Nanobody mutations against a Streptosporangium recombinase family protein

The target was a recombinase family protein from Streptosporangium, possibly a single domain of it: MTSPSELLDTSPTRAIGYMCIAADTDPVEIAQLREGISAYAAGKGLHLLDVLIDTSGAGTSAFAELIEALREQDASVVIVPAITHLARFPGLQQALIGLLKDARALVMEIVPQVIPLQHDGGQL

The starting nanobody, numbered sequentially along its chain, was: QVQLQESGGGLVQPGGSLRLSCAASGTIVSLSAMGWYRQAPGKERELVASIFSFGDTNYAESVEGRFTISRDNVKNTLYLQMNSLKPEDTAMYYCRDRTLGSWGQGTQVTVSS

The two are predicted to dock like this:
């Protein structure tokens, strides 16, 4: 069985980073998060186009800019430091993941969210 | 704290050229998705050209092949080279840091026969 990537497509998958930070975050912290996203993309063989920043409470929606950038560049991966950078609450997280899926983009997390432990017997 | 200052607009004849500049402070142009937008009288503001922090570009169909977005990382400045200008290009042109959501004040471009 021959995979499509072996036959024709040698271009790396295009990705955009997305992070939510406080508006007064230290530029050093911003640079560290960008570098983390860049290193993650390189480790996964992804072509990182940019890192967009949501500064919650600024009165603008960086998520709308994310959707526009994905479409402009035919990108199919969104890299977040953790899922909480999309939204604070699980219901909204799921809604935004759905919107990204409709835009043909998948979310990849650098630090995956910890699954609630009640099915694992309460151990960490 | 992001400040974007556009310059280089003016009056030009059809077929002419202009280069717009956007000097930035409080942000690093090479680390942001940057764009040029324009707003003609009575119209909505529209994206003209983008450059993403890792170098990829995009252009509106109406300017493809005539306009070129670029940047100078030493001067922390974004550029728009506009060639073969048409009356339809008449607008206020704005620089935007798309990563942080900041706008410049704009520079007027008028193409008049």
């Amino acid at each position: 069985m021959t995979s499509p990537s072996e036959l024709l497509d040698t271009s790396p998958t295009r990705a955009i980073g997305y992070m939510c930070i406080a508006a007064d975050t230290d530029p050093v912290e911003i640079a560290q998060l960008r570098e983390g996203i860049s290193a993650y993309a390189a480790g996964k063989g992804l072509h990182l186009l940019d890192v967009l920043i949501d500064t919650s409470g600024a009165g603008t929606s960086a998520f709308a800019e994310l959707i526009e950038a994905l479409r402009e560049q035919d990108a199919s991966v969104v890299i977040v430091p953790a899922i909480t950078h999309l939204a604070r609450f699980p219901g909204l997280q799921q809604a935004l993941i759905g919107l990204l899926k409709d835009a043909r983009a998948l979310v990849m997390e650098i630090v995956p969210q910890v699954i609630p432990l009640q099915h694992d017997g309460g151990q960490l | 704290q992001v400040q974007l200052q556009e310059s280089g607009g003016g009056l030009v004849q059809p077929g002419g050229s202009l280069r717009l500049s956007c000097a930035a402070s409080g942000t690093i142009v090479s680390l942001s998705a940057m764009g040029w937008y324009r707003q003609a009288p009575g119209k909505e503001r529209e994206l003209v050209a983008s450059i993403f922090s890792f170098g990829d570009t995009n252009y509106a169909e109406s300017v493809e092949g005539r306009f070129t977005i670029s940047r100078d990382n030493v001067k922390n400045t974004l550029y728009l080279q506009m060639n073969s200008l048409k009356p339809e290009d008449t607008a206020m042109y704005y620089c935007r840091d798309r990563t942080l959501g900041s706008w410049g004040q704009g520079t007027q471009v008028t193409v008049s026969s």

Every statement about binding here comes from a prediction of the interface, with structures and outcomes alike computed rather than measured.

Round 1 made F54Y+D56V in CDR2. F54 had rested against target L48, L49 and D50 and shared a backbone hydrogen bond with L49, while D56 had a salt bridge to target R14, a hydrogen bond to H47 and contact with L49. The variant scored below the starting design and had no reliable placement. Valine cannot keep aspartate's polar contacts, a plausible cost, though the tyrosine may also have mattered.

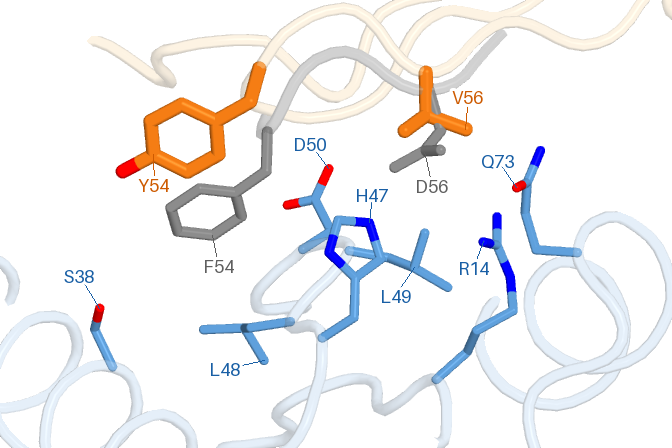
F54Y+D56V laid onto the earlier pose near target R14, H47, L49 and D50, with old side chains gray, new ones orange and target residues blue. Throughout, dashed lines are the polar contacts of just the one model drawn; the text goes by what most predictions agree on, which may be fewer bonds.

Round 2 tried S32I+R96M. S32 in CDR1 had grazed target D50, and R96 in CDR3 had formed a salt bridge with target E65. Predicted binding was weaker than for the starting design, and the pose was uncertain. Removing the positive charge opposite E65 was a likely contributor.

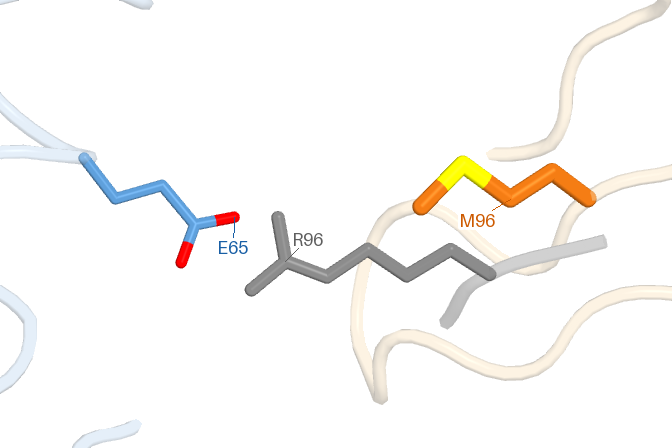
R96M beside target E65.

In round 3 the mutations were S50D+R98W. Binder S50 in CDR2 had only brushed target E72, whereas R98 in CDR3 had salt bridges to both E65 and E72. The pair was computed to be unfavorable, with no dependable model of the complex. Both changes made the binder more negative, which probably suited this acidic target helix poorly.

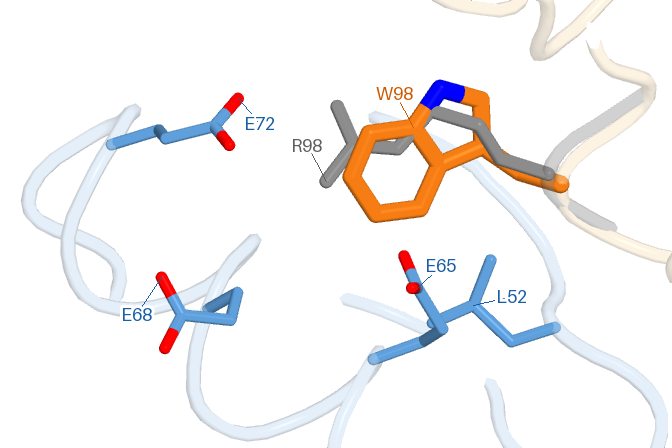
R98W laid onto the earlier pose near target E65, E68 and E72.

Round 4 introduced L31V+T99V. The backbone of L31 in CDR1 had hydrogen-bonded to target R34, and T99 in CDR3 had lain against target L52 and I53, bonding backbone to backbone with I53. This was a poorer predicted binder than the starting design and could not be placed reliably. Valine can make the same backbone bonds, so the old contacts did not explain the result.

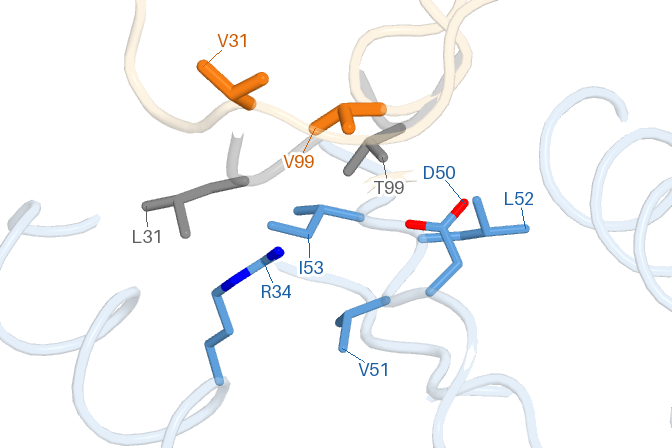
L31V+T99V with target R34, L52 and I53.

Round 5 combined S53R+T99S. S53 in CDR2 had hydrogen-bonded to target D50 through both backbone and side chain, and T99 had sat along the target strand at L52 and I53. Predicted binding was far stronger, and this variant became the current lead. R53 kept the backbone bond to target D50, added one to the L49 backbone and lay against D50 and R34, despite sharing R34's charge. S99 touched target L52 and bonded to the I53 backbone, while binder S32 gained a hydrogen bond to target D50. The added packing and bonds may have outweighed the repulsion, but neither mutation could be credited alone.

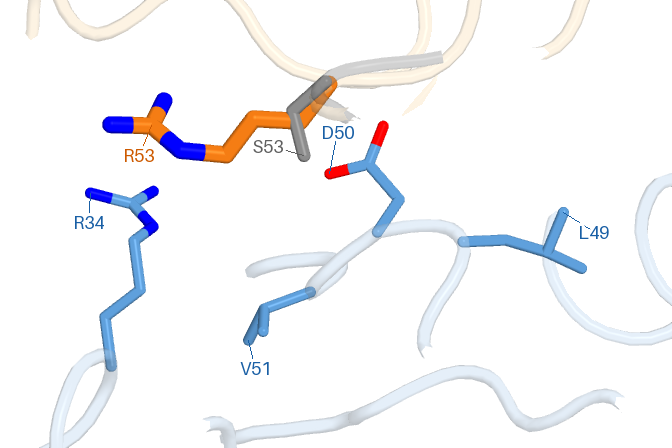
S53R among target R34, L49, D50 and V51.

Round 6 made S30Y in CDR1, where the serine had hydrogen-bonded to target R34. It scored above the current lead and was carried forward. Y30 rested against R34, and binder R53 was no longer close to that like charge. An aromatic ring offers arginine a broad surface, so better packing and reduced repulsion may both have helped.

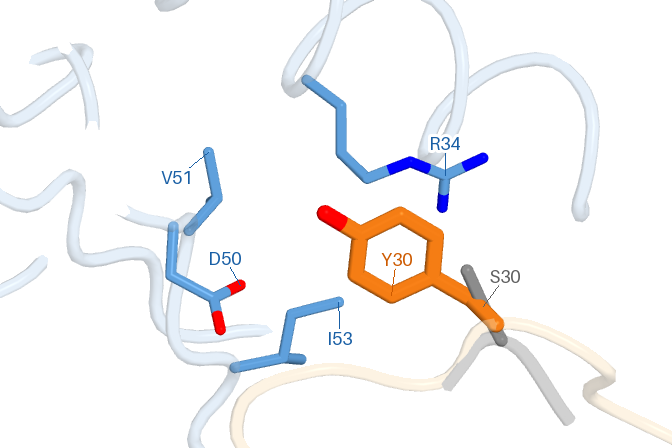
S30Y with target R34, D50, V51 and I53.

Round 7 tested A33T at a CDR1 residue whose backbone had hydrogen-bonded to target D50. The result was a far poorer predicted binder with no trustworthy pose. Threonine is polar and branches right next to the backbone, and either feature might have disturbed the fit around that bond.

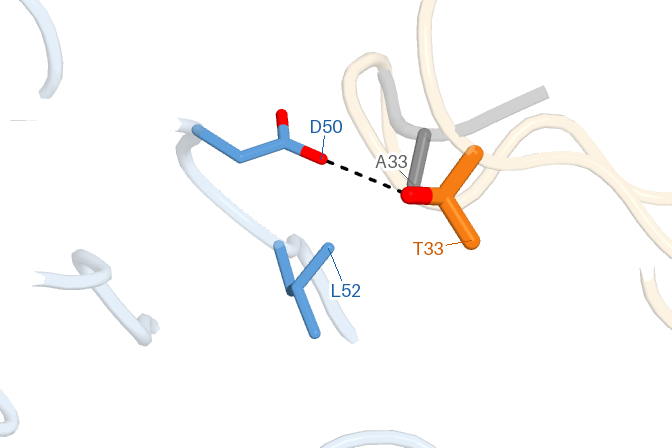
A33T beside target D50 and L52.

In round 8, F54N replaced the ring that had covered target L48, L49 and D50. The variant scored far below the current lead, and its position on the target was unresolved. A small polar amide probably could not replace the ring's broad contact with this leucine-bearing loop.

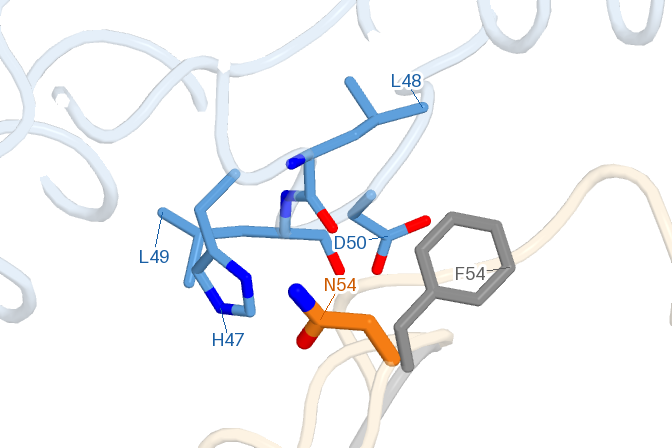
F54N laid onto the earlier pose near target H47, L48, L49 and D50.

Round 9 made L100T in CDR3, where the leucine had lightly touched target I53 and T55. Predicted binding was weaker. T100 grazed only I53, and binder S32 lost its hydrogen bonds to target D50 and the V51 backbone. The leucine may have helped indirectly, by keeping neighboring loops in position.

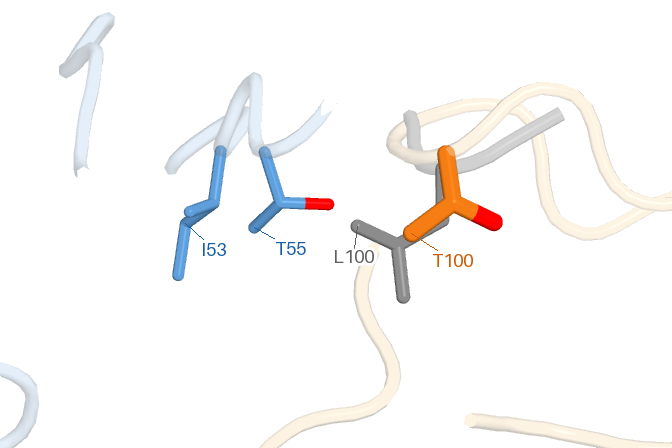
L100T near target I53 and T55.

Round 10 joined A33T+F54N, altering the residue that had bonded to target D50 and the ring that had lain over L48 to D50. The combination was computed to be highly unfavorable and gave no reliable pose. Each mutation had been costly alone, and nothing suggested that one compensated for the other.

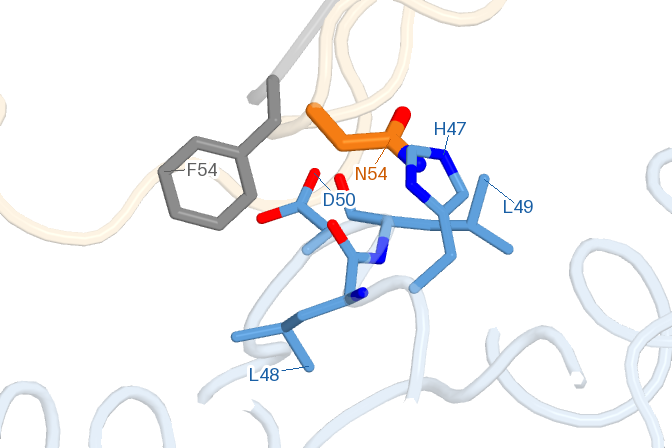
F54N overlaid on the earlier pose beside target H47, L48, L49 and D50.

Round 11 tried S50E. In the current lead, binder S50 had a hydrogen bond to target E72. Predicted binding was much weaker, and the new contacts could not be established. A glutamate here would face another negative charge, making repulsion the likely cause, as it may have been for the aspartate in round 3.

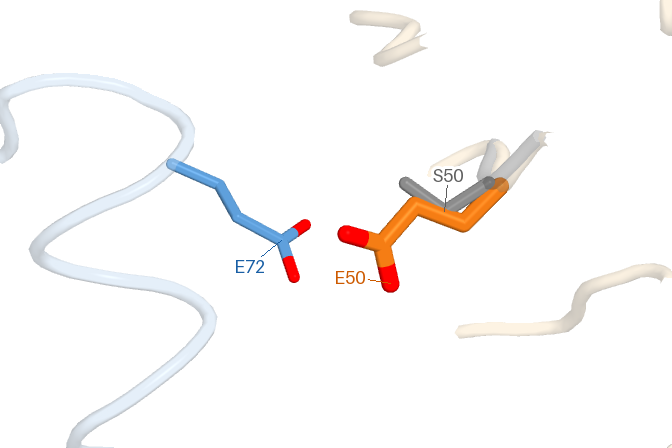
S50E laid onto the earlier pose next to target E72.

Round 12 introduced R53H+F54H. Both old residues had contacted target D50 and formed backbone bonds with target L49. The variant scored far below the current lead, without a settled pose. Histidine has neither arginine's reach nor phenylalanine's hydrophobicity, and either shortfall could have loosened the fit on this loop.

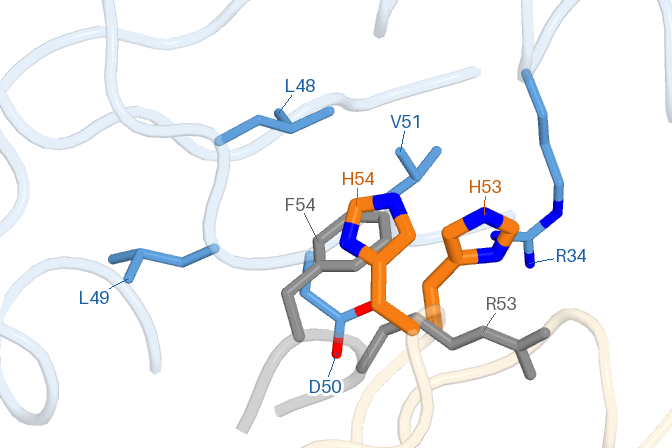
R53H+F54H with target R34, L48, L49 and D50.

Round 13 made V29I+R53S. V29 in CDR1 had no consistent contact with the target, while R53 had bonded to target L49 and D50 and leaned on D50. This was a much poorer predicted binder, and its placement was uncertain. The return to serine seemed the likelier cause in light of round 5, although I29 could have altered the shape of CDR1.

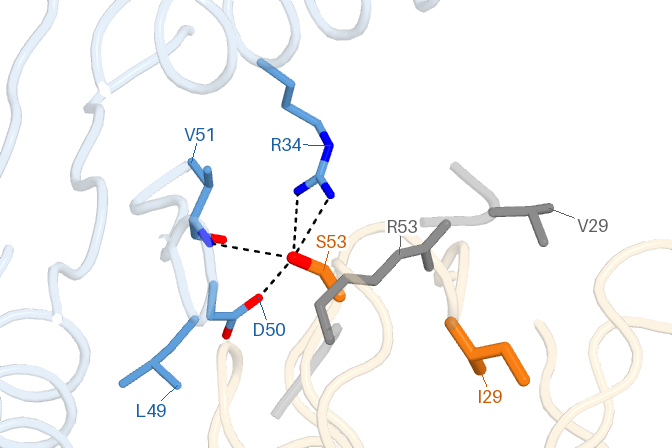
V29I+R53S with target R34, L49, D50 and V51.

In round 14, A33Y+F54G changed the alanine whose backbone had bonded to target D50 and the phenylalanine that had spanned L48 to D50. Predicted binding was far weaker, with no credible pose. Glycine removed the ring's packing and probably made CDR2 more flexible. The tyrosine's own effect could not be separated.

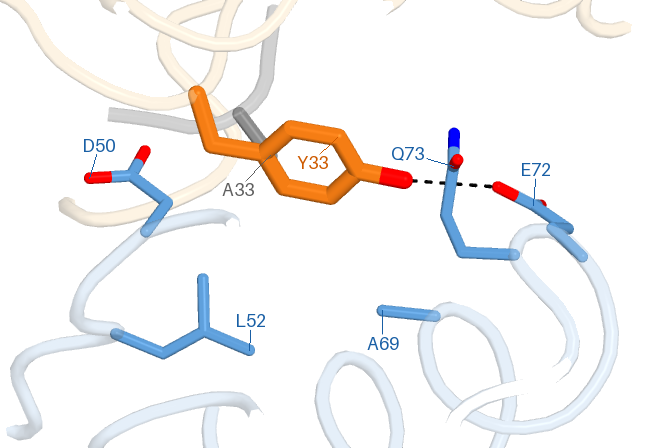
A33Y among target D50, L52, A69, E72 and Q73.

Round 15 tested R53K+T57Y in CDR2. R53 had engaged target L49 and D50, and the T57 backbone had hydrogen-bonded to target Q73. The pair was computed to be strongly unfavorable. K53 kept only its backbone bond to D50, Y57 made no lasting contact, and binder F54 no longer rested on target L48 or D50. Binder S32 also lost its bond to target V51. New hydrogen bonds formed elsewhere, to target H47, V51 and Q73, but apparently did not make up for these losses.

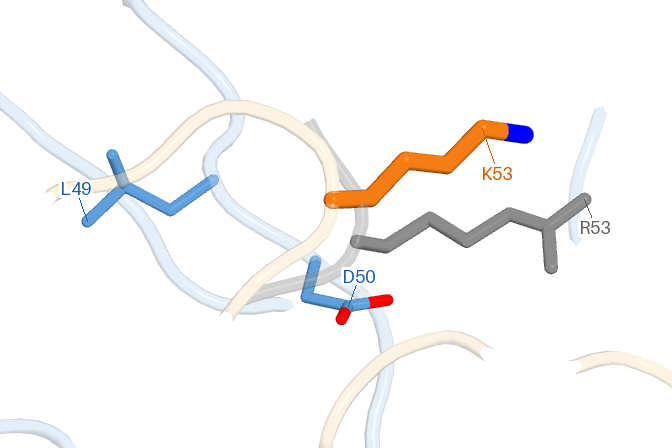
R53K beside target L49 and D50.

Round 16 combined A33L+R96K. A33 had offered a backbone bond to target D50, and R96 a salt bridge to target E65. The variant scored far above the current lead and replaced it. Both interactions survived, L33 added contact with target L52, and binder I28 came to rest on target P27, although S32 lost its bonds to target D50 and V51. Leucine is nonpolar and branches farther from the backbone than threonine, which may have let it reach L52 without disturbing the bond. The lysine could also have contributed, since neither mutation was tried alone.

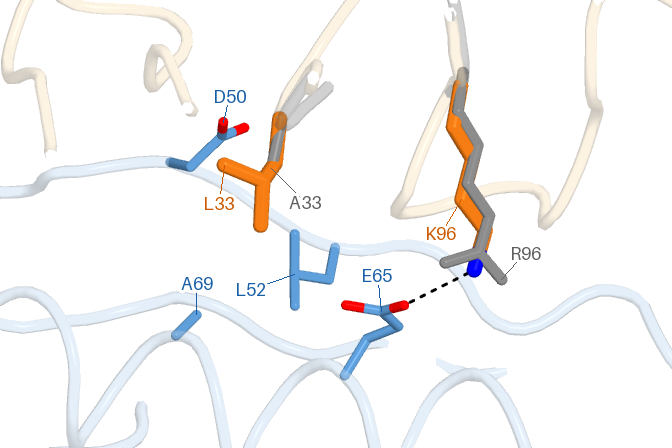
A33L+R96K with target D50, L52, E65 and A69.

Round 17 made R53T+S99N. R53 had lain against target D50 and bonded to it through the backbone, while S99 had touched target L52 and bonded to the I53 backbone. The outcome was a far poorer predicted binder. T53 hydrogen-bonded to D50 and N99 kept the serine's contacts, but the pose shifted. Binder Y30 moved from target R34 to target I30 and I53, binder I28 left target P27, and binder S50 lost its bond to target E72. The cost probably lay in this wider rearrangement.

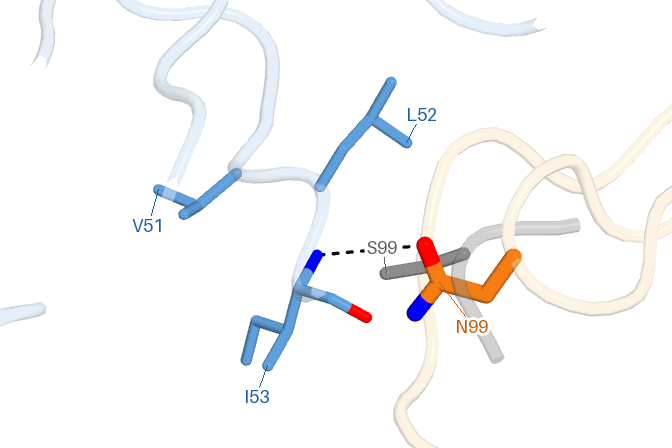
S99N along target V51, L52 and I53.

Round 18 tried D56Y, replacing the aspartate that had paired with target R14, bonded to H47 and touched L49. Predicted binding was much weaker. Y56 kept the H47 bond and lay against H47 and L49, but the salt bridge was gone. So were binder F54's backbone bond to target L49 and the packing of R53 on target D50 and I28 on target P27. Together with round 1, this suggested that charge mattered more here than added surface.

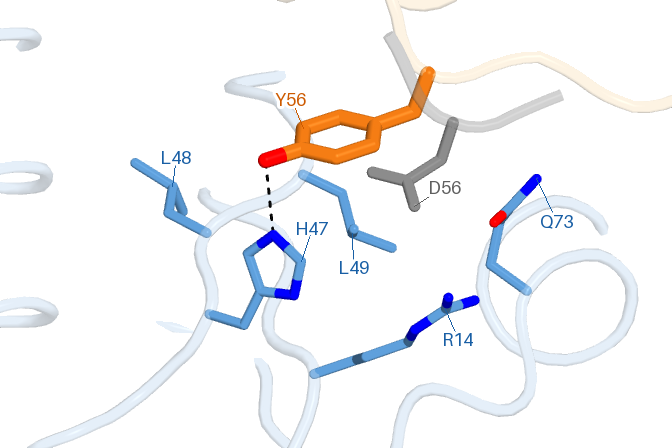
D56Y near target R14, H47, L49 and Q73.

Round 19 introduced S32R+R53N. S32 had skimmed target D50, V51 and L52, and R53 had packed against and bonded to D50. The variant scored far below the current lead. N53 retained those contacts and added a backbone bond to target L49, but R32 sat close to target R34, and binder I28 lost contact with target P27. Repulsion between the arginines was a plausible cause, though not an isolated one.

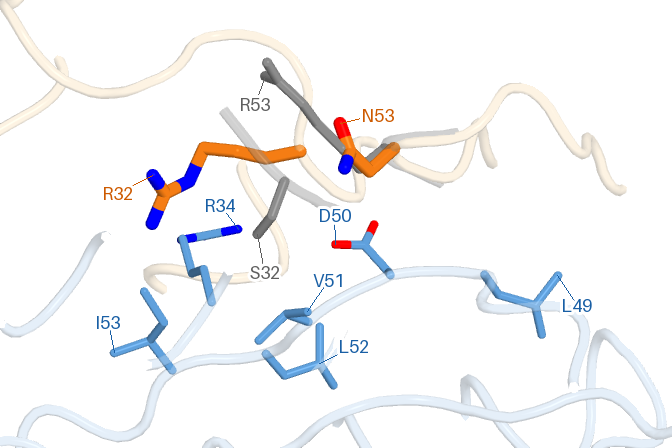
S32R+R53N with target R34, L49, D50 and V51.

The best design came from round 16 and carried S30Y+A33L+S53R+R96K+T99S. It was a far better predicted binder than the starting nanobody, with a confidently modelled interface, and its sequence was: QVQLQESGGGLVQPGGSLRLSCAASGTIVYLSLMGWYRQAPGKERELVASIFRFGDTNYAESVEGRFTISRDNVKNTLYLQMNSLKPEDTAMYYCKDRSLGSWGQGTQVTVSS

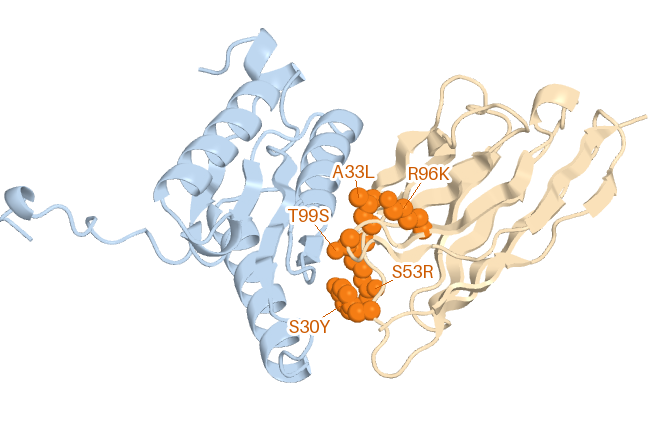
The whole final complex, with the target pale blue, the binder pale orange and the side chains that differ from the start as orange spheres.

Overall, the predictions favored a binder centered on the target loop and strand from H47 to I53, held by hydrogen bonds involving the backbone and by packing around them. On the binder, that meant a hydrophobic ring at 54 over target L48 to D50, an acid at 56 for target R14, and an aromatic side chain at 30 against target R34. Arginine at 53 on target D50, leucine at 33 on target L52 and serine at 99 beside target I53 were also favored, though each arrived with a second mutation. The acidic helix bearing target E65 and E72 was best met by positive side chains at binder 96 and 98 and a neutral hydrogen-bonding serine at 50.

The predictions disfavored an acid at binder 50, threonine at 33 or 100, and giving up F54 or D56. Less directly, the paired mutations argued against replacing R53, removing the charge at 96 or 98, or putting a positive side chain at 32 near target R34.